# Designing a minibinder for a winged helix-turn-helix regulator

The target is a winged helix-turn-helix transcriptional regulator from Sphingomonadaceae.

Target sequence: MSPEGTLEHREHPADVLSLVEKRWLLRIVDALSNGPLRFSDIRRRLPGISAKMLTLRLTEMQALALIEMVVPSRPEVRAYELTMRGQMLHRVVKSVRELEQGGLIVDRKTEDPSAPVRRPAGRLRS

Starting binder: MPRRHRLTLEDIDQQVLDYMDRYGDRPDPLTTKEARRYVARALRRRGVLFTDDELDRLWEEVAAQ

Predicted complex (target, then binder):
Amino acid sequence: MSPEGTLEHREHPADVLSLVEKRWLLRIVDALSNGPLRFSDIRRRLPGISAKMLTLRLTEMQALALIEMVVPSRPEVRAYELTMRGQMLHRVVKSVRELEQGGLIVDRKTEDPSAPVRRPAGRLRS
Amino acid sequence: MPRRHRLTLEDIDQQVLDYMDRYGDRPDPLTTKEARRYVARALRRRGVLFTDDELDRLWEEVAAQ
Repeated sequence: MSPEGTLEHREHPADVLSLVEKRWLLRIVDALSNGPLRFSDIRRRLPGISAKMLTLRLTEMQALALIEMVVPSRPEVRAYELTMRGQMLHRVVKSVRELEQGGLIVDRKTEDPSAPVRRPAGRLRS
Repeated sequence: MPRRHRLTLEDIDQQVLDYMDRYGDRPDPLTTKEARRYVARALRRRGVLFTDDELDRLWEEVAAQ
């Protein structure tokens, strides 16, 4: 039984952290970052997602006004497009990419801490 | 492309994607009989042989995933 008077009823499902923790959500945002895509195009860019899971996620994102359905004049196939609010989430994807570039995740192939540093090959000009 | 004579989940998935591109804006689009009829018709046009029971069983797997 939720206490009344200290918390308003939340009409959207989560705070931003909880939102971006939903499986596939940021990947869908990334796929749509370059323009509208059909359902099948999104599915193709996200290997491993089922049609059921993709439908669920897209429905949730529409309800949160992060994406919208558009009907291009041609072809007459419906596509999904990020809204202005959805594009704000693409900033999270960019930050994740910066963490990847900064080496936050240790490469398992280099888990040998005594591995020799790659020395200059014979063709090195220095 | 070789014709398929037996129904697989992959066959259904391809037609589900086509249906979703055309009609995915409907409420619960994968739970309607229209989606299943569309997929069945498309598969038969491509020469896939199956019974209604075979489609019904595999359709539940697609919808359950």

Every structure and outcome here is a computer prediction, with no experimental confirmation.

## 1. Met20Gln + Leu30Asp

Problem: Is Met20Gln + Leu30Asp likely to make the binder stickier toward the target?

Solution: No, likely less sticky. Met20, in the binder's first helix, rests against target Phe39 and Thr55, while Leu30, in the following loop, meets target Ala51. The mutant cannot be docked reliably. Making both greasy side chains polar probably weakens these contacts, though either change could be responsible. The starting design remains the running best.

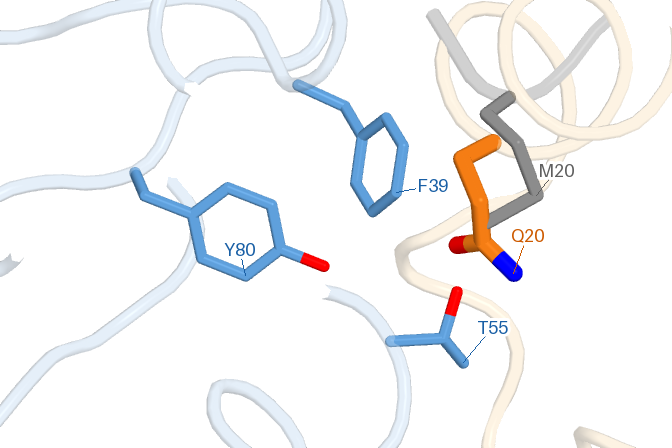
Met20Gln near target Phe39, Thr55 and Tyr80, with the old side chain gray, the new one orange and target residues blue. Throughout, dashed lines are the polar contacts of just the one model drawn; the text counts only contacts that most of the models share.

## 2. Asp21Glu

Problem: Does Asp21Glu lose or gain affinity relative to the running best?

Solution: It is predicted to lose affinity. Asp21, in the first helix, forms a salt bridge with target Arg38 and hydrogen bonds to the Ser40 side chain and the backbone of Phe39 and Ser40. With glutamate, no dependable binding arrangement emerges. The charge is the same, so the extra carbon probably pushes the carboxylate out of register. Asp21 stays.

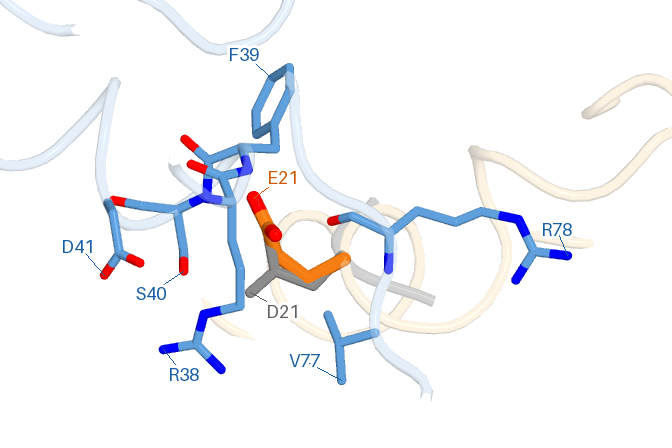
Asp21Glu laid onto the earlier design's pose, near target Arg38, Phe39, Ser40 and Arg78.

## 3. Leu17Gln + Val62Ala + Gln65Thr

Problem: Is Leu17Gln + Val62Ala + Gln65Thr beneficial, detrimental or neutral?

Solution: Neutral, by prediction. In the first helix, Gln17 keeps leucine's contacts with target Phe39 and Ser40, and now hydrogen bonds to Arg43. In the third helix, Ala62 reaches target Ser50 and Lys52, while the binder's last residue trades a backbone hydrogen bond with Ser50 for one with Trp24.

The binder also repositions, gaining contacts around target Ala51 and Lys52 but losing Asp21's salt bridge and Leu30's contact. Gains and losses may cancel, and the mutations are dropped.

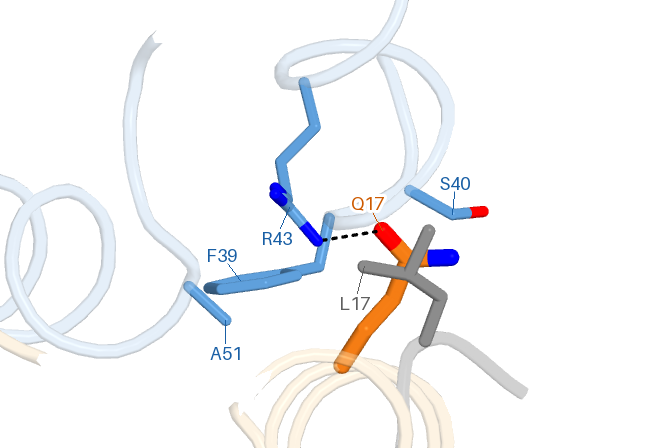
Leu17Gln beside target Phe39, Ser40, Arg43 and Ala51.

## 4. Met20Tyr

Problem: Is the Met20Tyr mutant a stronger binder?

Solution: No, it is predicted to be far weaker. Methionine's slim, flexible chain fits against target Phe39 and Thr55, whereas the tyrosine mutant finds no convincing placement. A rigid ring with a polar tip may be a poor match for that space. Met20 stays.

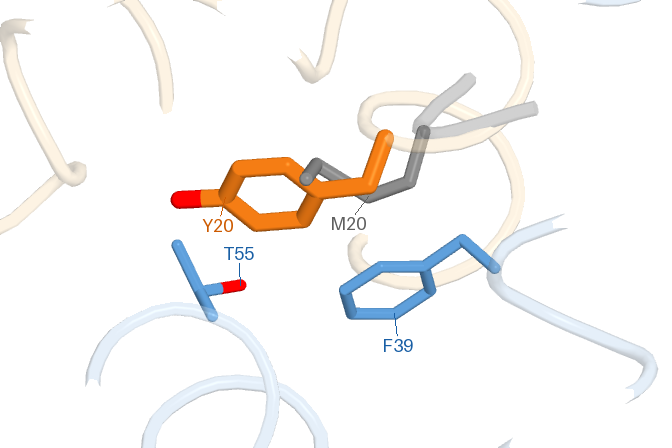
Met20Tyr beside target Phe39 and Thr55.

## 5. Ala63Val

Problem: Is Ala63Val likely to make the binder stickier?

Solution: Yes, likely stickier. Ala63, in the third helix, hydrogen bonds through its backbone to target Lys52. With valine, the bond runs from backbone to backbone. The larger side chain gains no contact of its own, so the reason for the improvement is unclear. This mutant becomes the running best.

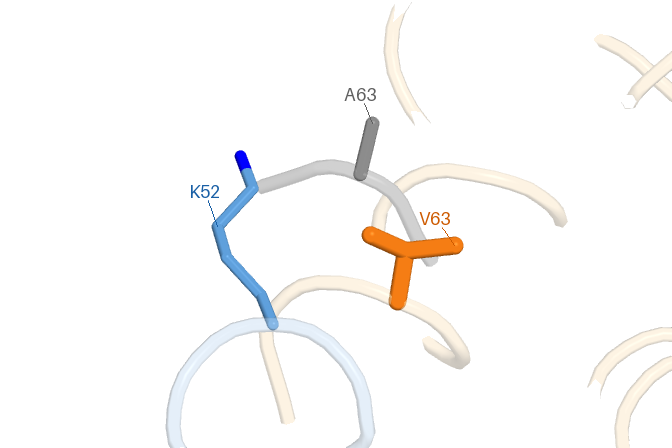
Ala63Val next to target Lys52.

## 6. Leu17Thr + Asp25Val + Leu30Phe

Problem: Does Leu17Thr + Asp25Val + Leu30Phe lose or gain affinity?

Solution: It gains predicted affinity. Thr17 stays against target Phe39 and Ser40 and hydrogen bonds to Arg43. In the binder's loop, Asp25 had touched target Met69 and formed a salt bridge with Arg78; Val25 instead nestles against Phe39, Thr55 and Leu58. Phe30 extends leucine's contact with target Ala51 to Lys52 and Thr55.

Elsewhere, binder Arg26 reaches target Gln62, while Pro29 eases off Thr55 and Val63 loses its bond to Lys52. Better burial of nonpolar surface plausibly outweighs the losses, but no single mutation can take the credit. All three carry forward.

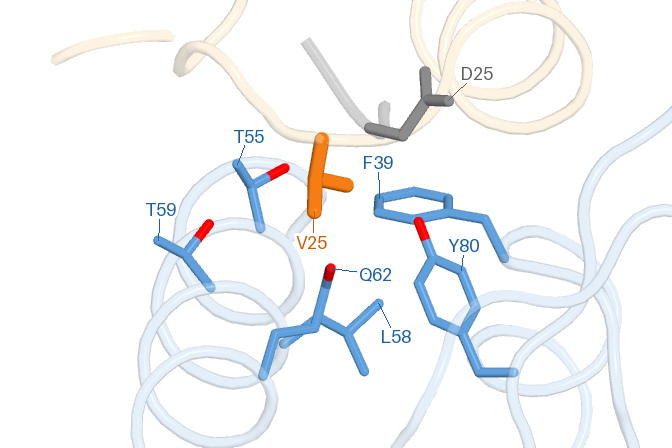
Asp25Val, with the old binder laid onto the new pose, near target Phe39, Thr55 and Leu58.

## 7. Asp21Thr + Arg26Ser + Pro29His

Problem: Which label fits Asp21Thr + Arg26Ser + Pro29His: beneficial, detrimental or neutral?

Solution: Detrimental, by a large predicted margin. Thr21 still touches target Arg38 and bonds to the Ser40 backbone, but loses aspartate's hydrogen bonds to Phe39, Arg78 and the Ser40 side chain. In the loop, Ser26 only grazes target Thr59 and Gln62, where arginine lay, and His29 finds no lasting partner.

Binder Phe30 also leaves target Ala51, and new contacts from Asp13, Val16 and Met20 do not compensate. The thinned network at position 21 is a likely contributor, consistent with Asp21Glu. None of the mutations is kept.

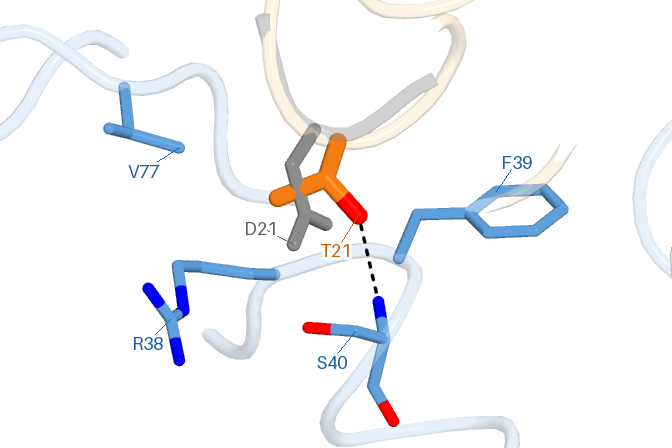
Asp21Thr beside target Arg38, Phe39, Ser40 and Val77.

## 8. Asp13Glu + Arg22Leu

Problem: Does Asp13Glu + Arg22Leu make a stronger binder?

Solution: No, the modelled binding is weaker. Both positions lie in the first helix. Glu13 keeps the salt bridge to target Arg43 and adds a hydrogen bond to the Ala51 backbone. Leu22 preserves arginine's backbone bond to target Arg78, and binder Met20 regains contact with Thr55. These contacts do not explain the decline. The running best stands.

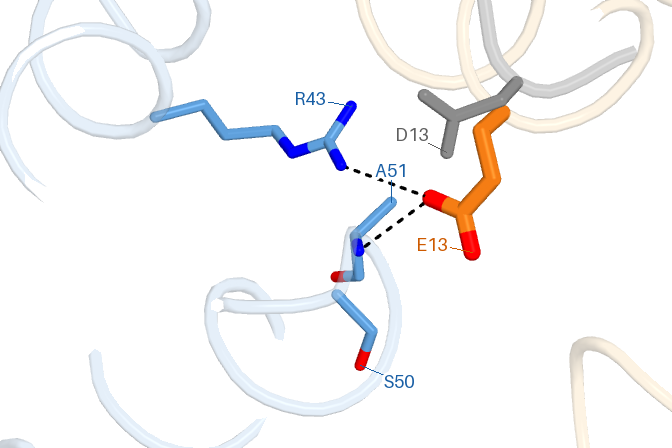
Asp13Glu near target Arg43, Ser50 and Ala51.

## 9. Glu10Ala + Thr31Glu + Val62Leu

Problem: Should we expect Glu10Ala + Thr31Glu + Val62Leu to make the binder stickier?

Solution: Yes, likely stickier. Position 10 in the first helix and position 31 in the loop make no persistent target contact before or after, and position 62 only brushes target Lys52 either way. Alanine and leucine both favor helices, so the binder's fold may benefit, but the interface offers no explanation. This mutant is the new running best.

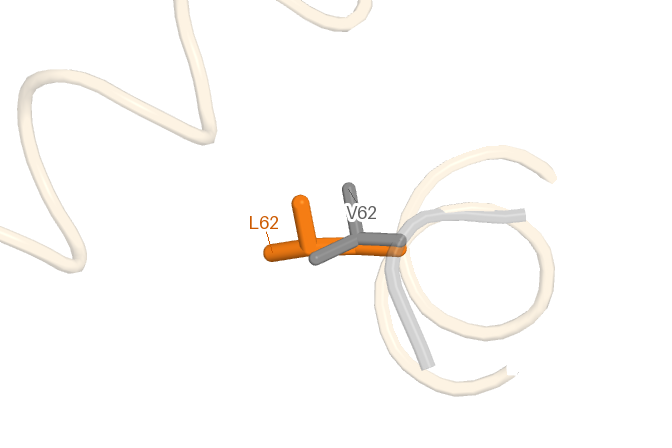
Val62Leu, with no target residue close enough to be drawn.

## 10. Arg26Glu + Val63Ala

Problem: Relative to the running best, does Arg26Glu + Val63Ala lose or gain affinity?

Solution: It is expected to gain affinity. Arg26 by now only skims target Thr59 and Gln62, whereas Glu26 settles against Thr59. Nearby, binder Asp28 forms a new salt bridge with target Lys52. A more acidic loop may suit this lysine-bearing helix.

Position 63 has only a faint contact with Lys52 as either residue, and its return to alanine suggests that valine's earlier benefit may depend on context. Both mutations carry forward.

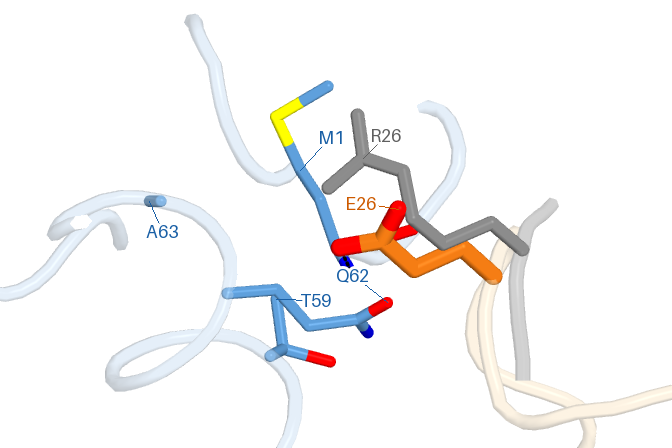
Arg26Glu near target Met1, Thr59, Gln62 and Ala63.

## 11. Gln15Ala + Tyr23Phe + Arg37Ala

Problem: Is Gln15Ala + Tyr23Phe + Arg37Ala beneficial, detrimental or neutral?

Solution: The prediction is detrimental. Positions 15 and 37, in the first and second helices, have no regular target partner before or after. Phe23, in the first helix, makes a backbone hydrogen bond to target Arg78, which tyrosine only grazed. Binder Asp13 and Val16 gain contact with target Ala51, but Glu26 lets go of Thr59. That loss may matter, as may changes within the binder's fold. The mutant is set aside.

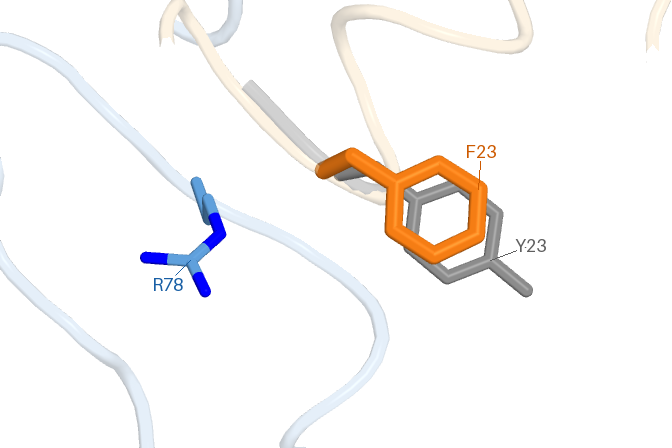
Tyr23Phe next to target Arg78.

## 12. Tyr23Phe + Phe30Ser + Glu31Ser

Problem: Is Tyr23Phe + Phe30Ser + Glu31Ser a stronger binder?

Solution: No, it is computed to be much weaker. Position 23 stays at the fringe of target Arg78. Phe30 had covered target Ala51 and Lys52, with Glu31 brushing Lys52, and neither serine holds on.

The binder moves, breaking the Asp28 salt bridge and Glu26's contact with target Thr59, despite new contacts from Asp13, Val16 and Val25. Losing the aromatic ring probably loosens the loop's grip, although that change is not tested alone. The running best is unchanged.

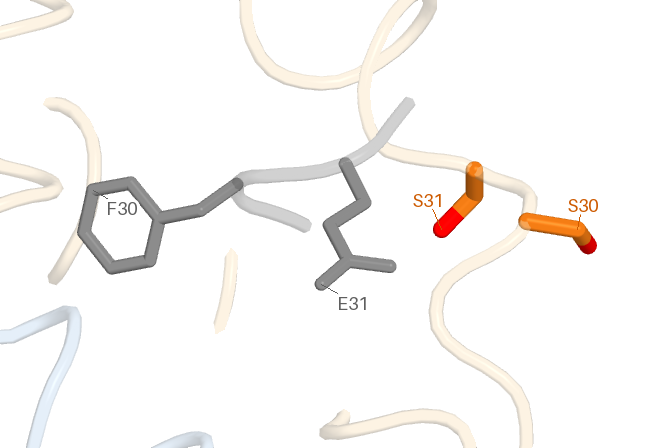
Phe30Ser + Glu31Ser, with the old binder laid onto the new pose and no target residue close enough to be drawn.

## 13. Asp13Glu + Met20Lys

Problem: Is Asp13Glu + Met20Lys likely to make the binder stickier?

Solution: No, likely far less sticky. Glu13 retains the salt bridge to target Arg43 and touches Ala51. Lys20 keeps methionine's contact with target Phe39 and adds a hydrogen bond to Thr55, while binder Ala63 bonds to Lys52.

These gains conceal whatever is being lost. Partly burying a charge beside Phe39 could be costly, but Asp13Glu also features in mutant 8's decline and may share the blame. Neither mutation is kept.

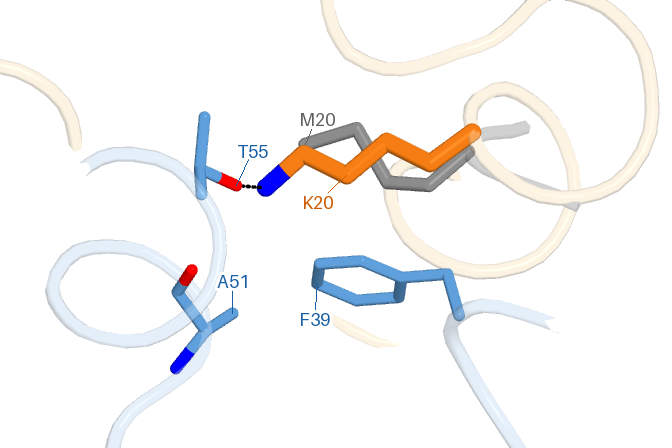
Met20Lys beside target Phe39, Ala51 and Thr55.

## 14. Asp13Ala + Glu31Arg + Gln65Arg

Problem: Does Asp13Ala + Glu31Arg + Gln65Arg lose or gain affinity?

Solution: It loses a great deal of predicted affinity. Alanine cannot make Asp13's salt bridge to target Arg43, and the arginines replace residues that lightly touched target Lys52. No trustworthy docking results. All three changes make the binder more positive opposite a basic surface, so repulsion is a plausible cause. The mutant is discarded.

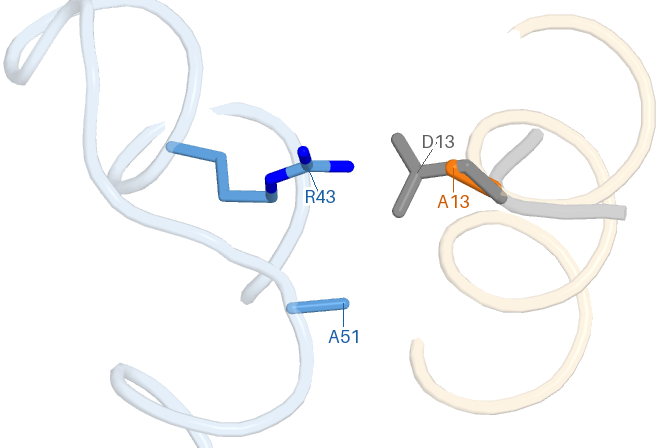
Asp13Ala near target Arg43 and Ala51.

## 15. Val48Ile

Problem: Which label fits Val48Ile: beneficial, detrimental or neutral?

Solution: Neutral, as modelled. This loop position has no consistent target contact with either residue, so a conservative swap probably has little to act on. Val48 stays.

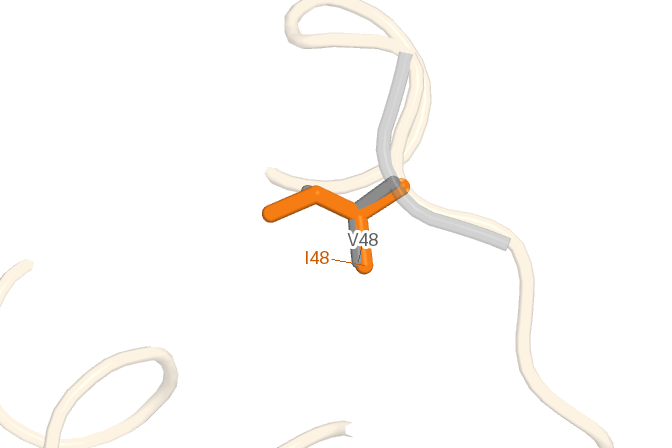
Val48Ile, with no target residue close enough to be drawn.

## 16. Tyr23Phe + Ala40Leu

Problem: Does Tyr23Phe + Ala40Leu make a stronger binder?

Solution: No, it is predicted to bind about as well. Either ring at position 23 only skims target Arg78, and binder position 40, in the second helix, stays out of the interface. This suggests that Tyr23Phe is not the main cause of the declines in mutants 11 and 12. The running best stays.

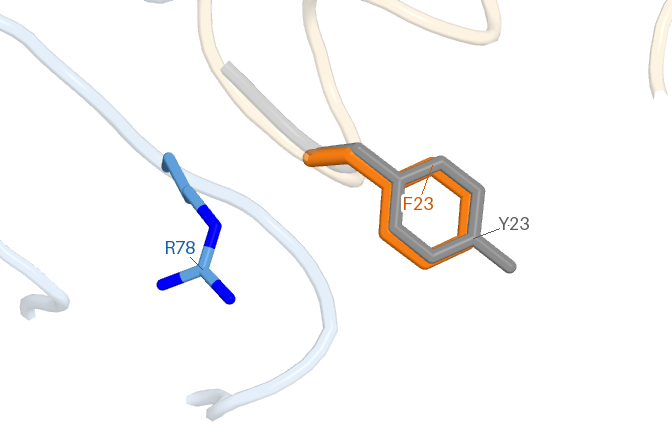
Tyr23Phe beside target Arg78.

## What this target wants

The best design is mutant 10, predicted to bind far better than the start and with a confidently modelled interface. It carries Glu10Ala + Leu17Thr + Asp25Val + Arg26Glu + Leu30Phe + Thr31Glu + Val62Leu.

Final binder: MPRRHRLTLADIDQQVTDYMDRYGVEPDPFETKEARRYVARALRRRGVLFTDDELDRLWEELAAQ

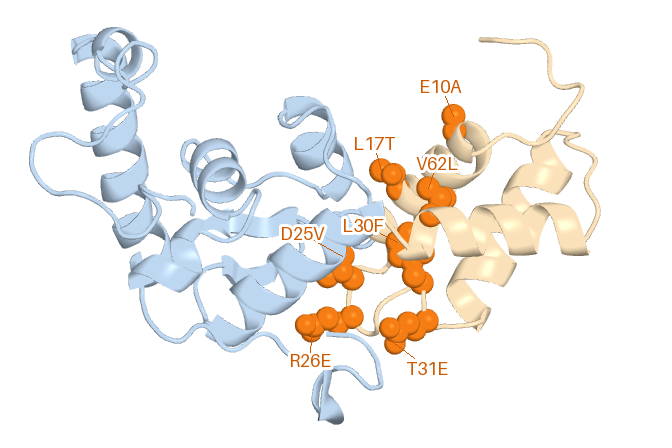
The final complex, with the target pale blue, the binder pale orange and side chains that differ from the start as orange spheres.

In the binder's first helix, the predictions favor short acidic side chains: Asp13 pairs with target Arg43, and Asp21 hydrogen bonds to target Phe39 and Ser40. Between them, a small polar Thr17 bonds to Arg43, and a flexible, nonpolar Met20 lies against Phe39. Binder Arg22 contributes a backbone bond to target Arg78.

In the loop, they favor nonpolar contacts alongside negative charge. Val25 fits against target Phe39, Thr55 and Leu58, and Phe30 covers Ala51 and Lys52. Glu26 meets target Thr59, and Asp28 pairs with Lys52. Several of these residues arrive in groups, so their individual worth is uncertain.

The predictions disfavor replacing Asp13 or Asp21, even with glutamate, putting a polar, charged or bulky residue at position 20, making position 30 small and polar, and adding positive charge near target Lys52. Only Asp21Glu and Met20Tyr show such a cost on their own.